# Tuning a helical minibinder against a DUF3240 protein

A tryptophan sits on a helix of a DUF3240 domain-containing protein from Gammaproteobacteria, among nonpolar and acidic neighbours. That surface was the site for a 64-residue minibinder. All structures and effects described here were computed from models of the interface, not measured.

Target sequence: MMLLTIIAPPAMEEVLVDWLLTQADITGFTSQAANGHGSGHEMSLSEQVTGRRSQITFWIELENKMAESILAELKQGFSGSGLHYWMVPLLNSGTI

Starting binder: SEYREELEFLLRVYKALLARAEAQYRKVEKEGGPDQAAKLARAQGRIERFKEKIAELKRMIAAQ

The binder's first helix laid L17 against that tryptophan, target W19, while its second helix faced target E14, D18, L21 and T22. Each variant was made from the current lead, meaning the best design up to that point, and compared with it.

## L17F and K53R

The predicted affinity conferred by L17F and K53R trailed far behind that of the start. Binder L17 had rested on target W19 and K53 had paired with target E14, but the variant could not be placed on the target with confidence. A rigid ring may have crowded the site, though neither swap was tested alone.

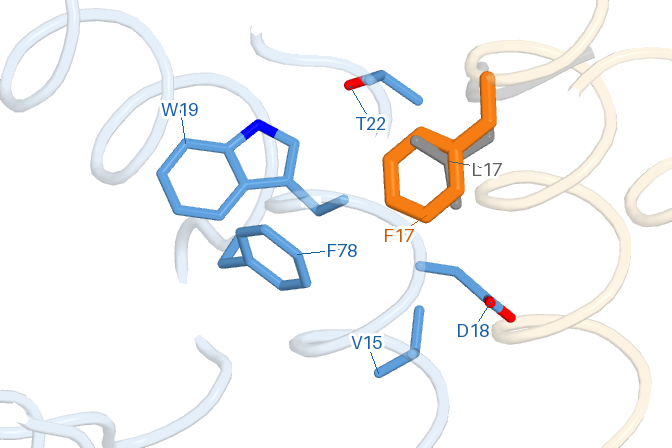
L17F near target V15, D18, W19 and F78, with the old side chain gray, the new one orange and target residues blue. Dashes in these pictures mark polar contacts in a single prediction; the description keeps to bonds found in a majority of the models.

## R46V

With R46V, the models suggested, the binder may well hold the target less avidly. On the second helix, arginine had hydrogen-bonded to the backbone of target L21 and leaned on target T22. Valine, probably too short, made no lasting contact, and binder R20 lost its hydrogen bond to T22.

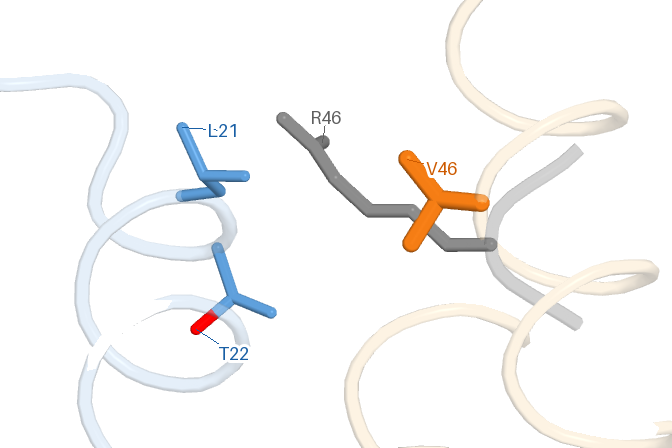
R46V beside target L21 and T22.

## R20M

So here was the deal with R20M: predicted binding stayed about the same. This first-helix arginine had a hydrogen bond to target T22 and a salt bridge to target E73. Methionine instead lay against target E73 and Q76, and the binder shifted, gaining contacts around target G77 and G80 while losing others. The changes may have cancelled out, and the start remained the current lead.

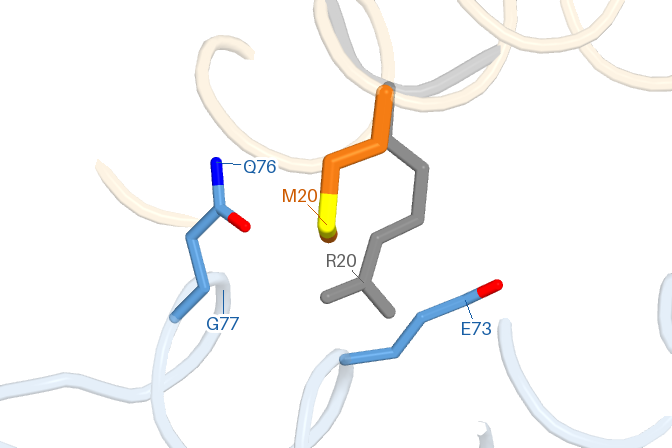
R20M near target E73, Q76 and G77, with the old binder laid onto the new pose.

## R46L

The predicted effect of R46L was stronger binding. Leucine gave up the backbone hydrogen bond and nestled against target L21, apparently reaching a nonpolar partner that valine could not. Binder R42 took over the bond to L21, and R20 settled against target T22. This variant became the current lead.

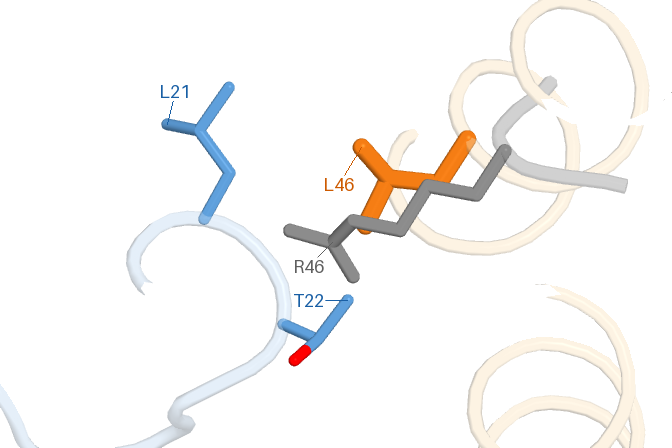
R46L beside target L21 and T22.

## R20Y

The computed affinity with R20Y fell short of the current lead's. Tyrosine still lay on target T22, but without the hydrogen bond or the salt bridge to target E73. Binder Q24 also lost its bond to the T22 backbone. Packing alone seemed a poor replacement here.

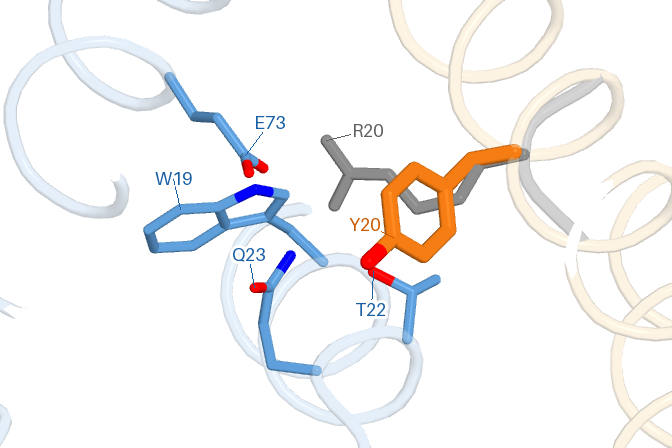
R20Y among target W19, T22, Q23 and E73.

## R20L

With R20L, the binder was predicted to bind far less avidly. Leucine only grazed target T22 and could form neither of arginine's polar links, while binder F9 lost its contact with target F78. Unlike methionine, leucine found no new partners to offset the loss.

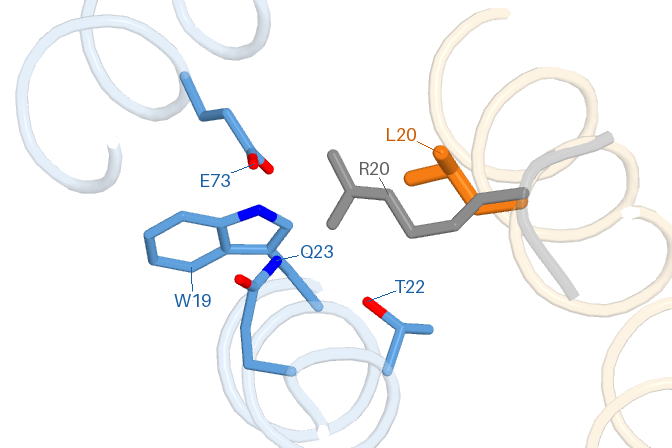
R20L among target W19, T22, Q23 and E73.

## R42M

The story with R42M was weaker predicted binding. On the second helix, R42 had donated a hydrogen bond to the backbone of target L21. Methionine's side chain has no such donor and only brushed L21, which probably explains the drop.

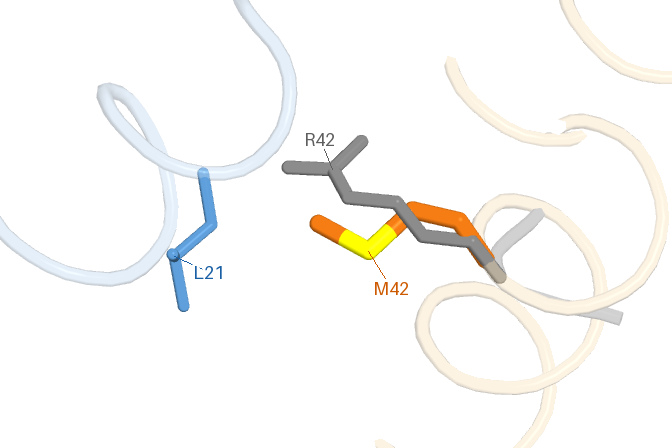
R42M beside target L21.

## F50N

The expected effect of F50N was weaker binding. This second-helix phenylalanine had covered target D18 and T22, whereas the small, polar asparagine scarcely reached either. The ring's broad face seemed useful even against polar residues.

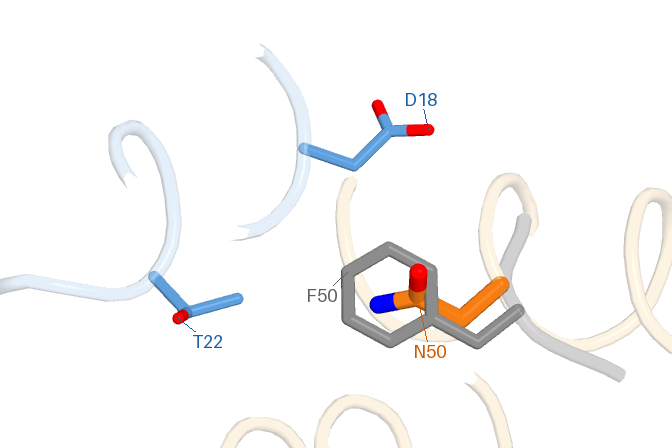
F50N facing target D18 and T22.

## R42E and L46M

The modelled affinity conferred by R42E and L46M trailed that of the current lead. Glutamate lost arginine's bond to the target L21 backbone, methionine lay on target T22 instead of L21, and binder Q24 lost its bond to T22. Letting go of L21 was a plausible cause, but the two swaps' shares could not be separated.

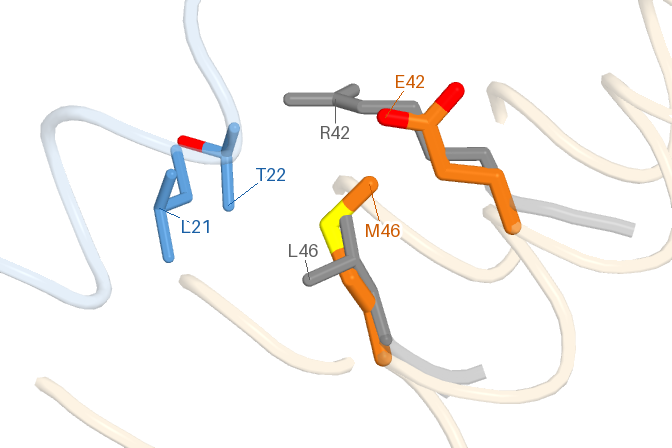
L46M and R42E beside target L21 and T22.

## K53H

With K53H, the binder may well grip less tightly, according to the prediction. Histidine touched and hydrogen-bonded to target E14, but lysine's salt bridge to it disappeared, as did that of its second-helix neighbour R49. Histidine is mostly neutral, and this acidic spot appeared to prefer a full positive charge.

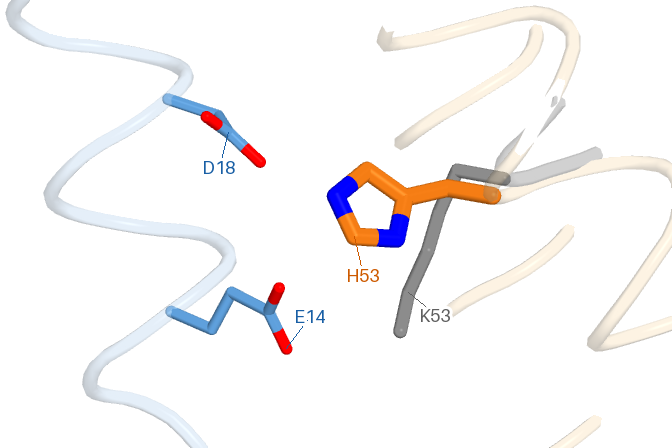
K53H near target E14 and D18.

## L17I and Q24R

Here was the deal with L17I and Q24R: the variant bound worse in the models. Isoleucine kept leucine's contacts with target D18 and W19. Further along the first helix, arginine traded glutamine's bond to the target T22 backbone for contact with target A24. Binder R20 lost its own bond to T22 and met target Q23. The lost bonds may have mattered, but neither swap was isolated.

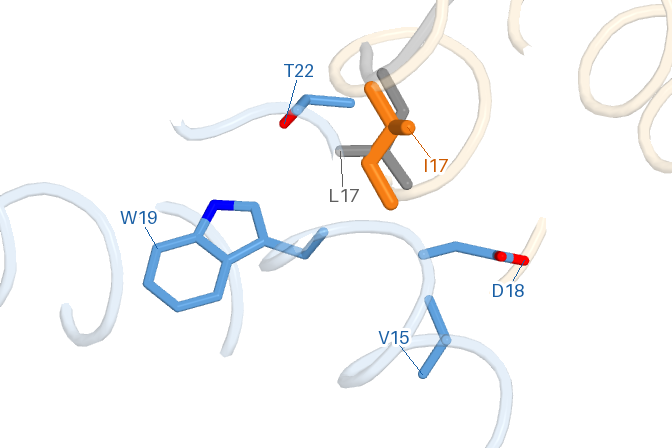
L17I among target V15, D18, W19 and T22.

## E6L and V13A

The computed effect of E6L with V13A was stronger binding. Early in the first helix, E6 had lacked a stable partner, whereas leucine reached target A11. V13 had rested on target V15 and F78, while alanine only skimmed V15. The new nonpolar contact may have outweighed that loss, though the swaps came together. Both were carried forward.

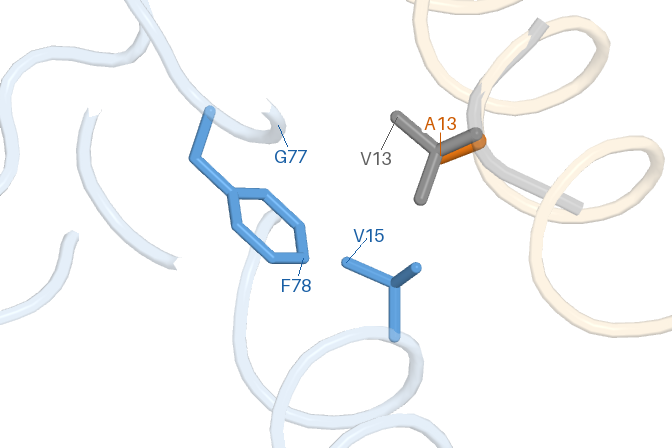
V13A near target V15, G77 and F78.

## F50L

The predicted affinity with F50L fell far below the current lead's. Leucine kept contact with target D18 but lost target T22, and new bonds from binder Y14 to the backbone of target E14 and V15 did not compensate. As with asparagine, the side chain seemed too small to cover both D18 and T22.

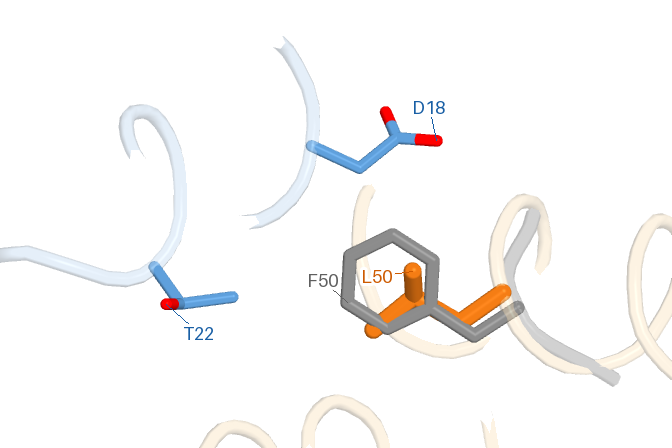
F50L facing target D18 and T22.

## F9Y

With F9Y, the binder was expected to bind much as before. Tyrosine preserved this first-helix ring's contacts with target M12, F78 and S81 and added hydrogen bonds to the backbone of target F78 and S79. Those bonds may only have repaid the cost of taking a hydroxyl out of water. The swap was not kept.

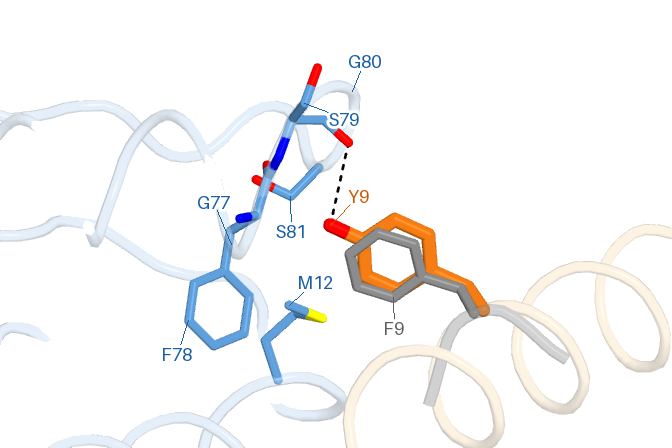
F9Y among target M12, F78, S79 and S81.

## L17V

The upshot of L17V was worse predicted binding. Valine still touched target D18 and W19, but binder L10, Q24 and L46 lost contacts with target V15, T22 and L21, respectively. Binder A13 and R20 gained contacts with target F78 and Q23. The shorter side chain may have unsettled the surrounding fit.

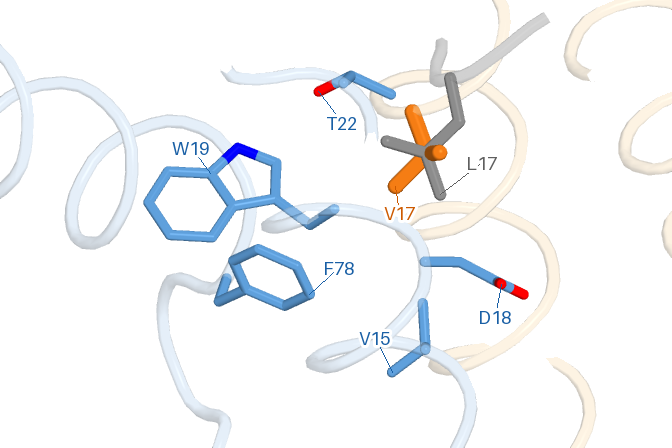
L17V among target V15, D18, W19, T22 and F78.

## R20K

The modelled effect of R20K was stronger binding. Like arginine, lysine lay against target T22, hydrogen-bonded to it and formed a salt bridge with target E73, so the contacts did not explain the gain. K20 became part of the current lead.

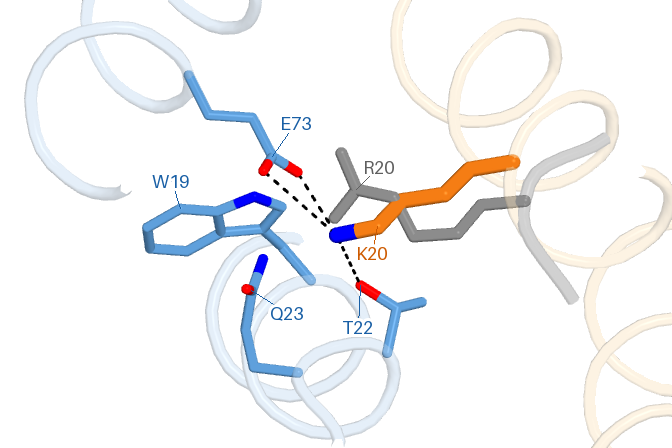
R20K among target W19, T22, Q23 and E73.

## A21T

The predicted affinity conferred by A21T roughly equalled the current lead's. This first-helix alanine had no consistent contact, and threonine only just reached target T22, presumably too lightly to matter. Alanine stayed.

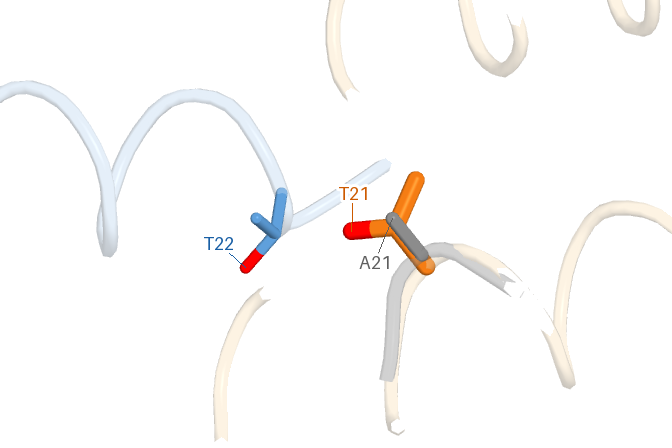
A21T beside target T22.

## A13V

With A13V, the models suggested, the binder may well bind about as before. Restoring valine recovered firm contact with target V15 and F78, but binder L6 lost target A11, perhaps an even trade. The tie hinted that E6L had driven the earlier paired gain. A13 was retained.

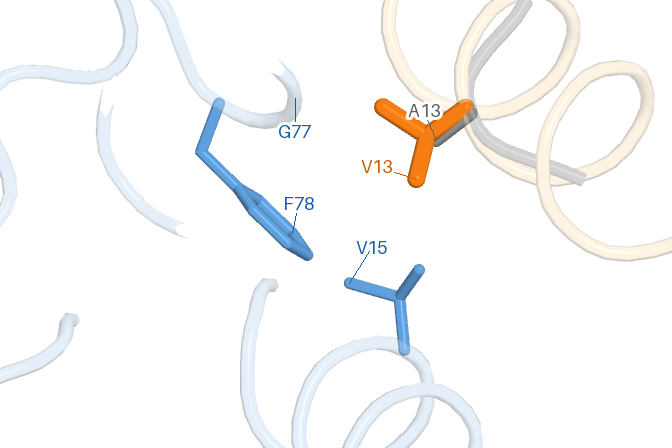
A13V near target V15, G77 and F78.

## E6L, V13A, R20K and R46L together

The best design carried these four swaps. Its interface was modelled with confidence, and its predicted binding was far better than the start's.

Final binder: SEYRELLEFLLRAYKALLAKAEAQYRKVEKEGGPDQAAKLARAQGLIERFKEKIAELKRMIAAQ

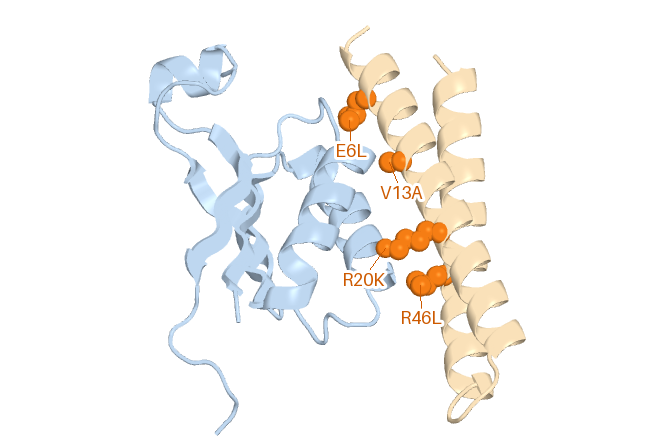
The final complex, with the target pale blue, the binder pale orange and side chains that differ from the start as orange spheres.

## What this target wants

The predictions favored a nonpolar stripe on the binder's first helix: L6 on target A11, phenylalanine or tyrosine at position 9 against target M12 and F78, and L17 on target W19. Binder L10 and Y14 covered target V15 but were never varied, and position 13 accepted alanine or valine. On the second helix, the models preferred L46 against target L21 and F50 across target D18 and T22.

Around that core, they favored polar anchors: lysine at position 20 for target T22 and E73, R42 and Q24 bonding to the target backbone, and K53, alongside the untested R49, facing the acidic patch of target E14 and D18.

They argued against smaller side chains at binder position 50, valine at 17 or 46, leucine or tyrosine at 20, and giving up the basic residues at 42 and 53.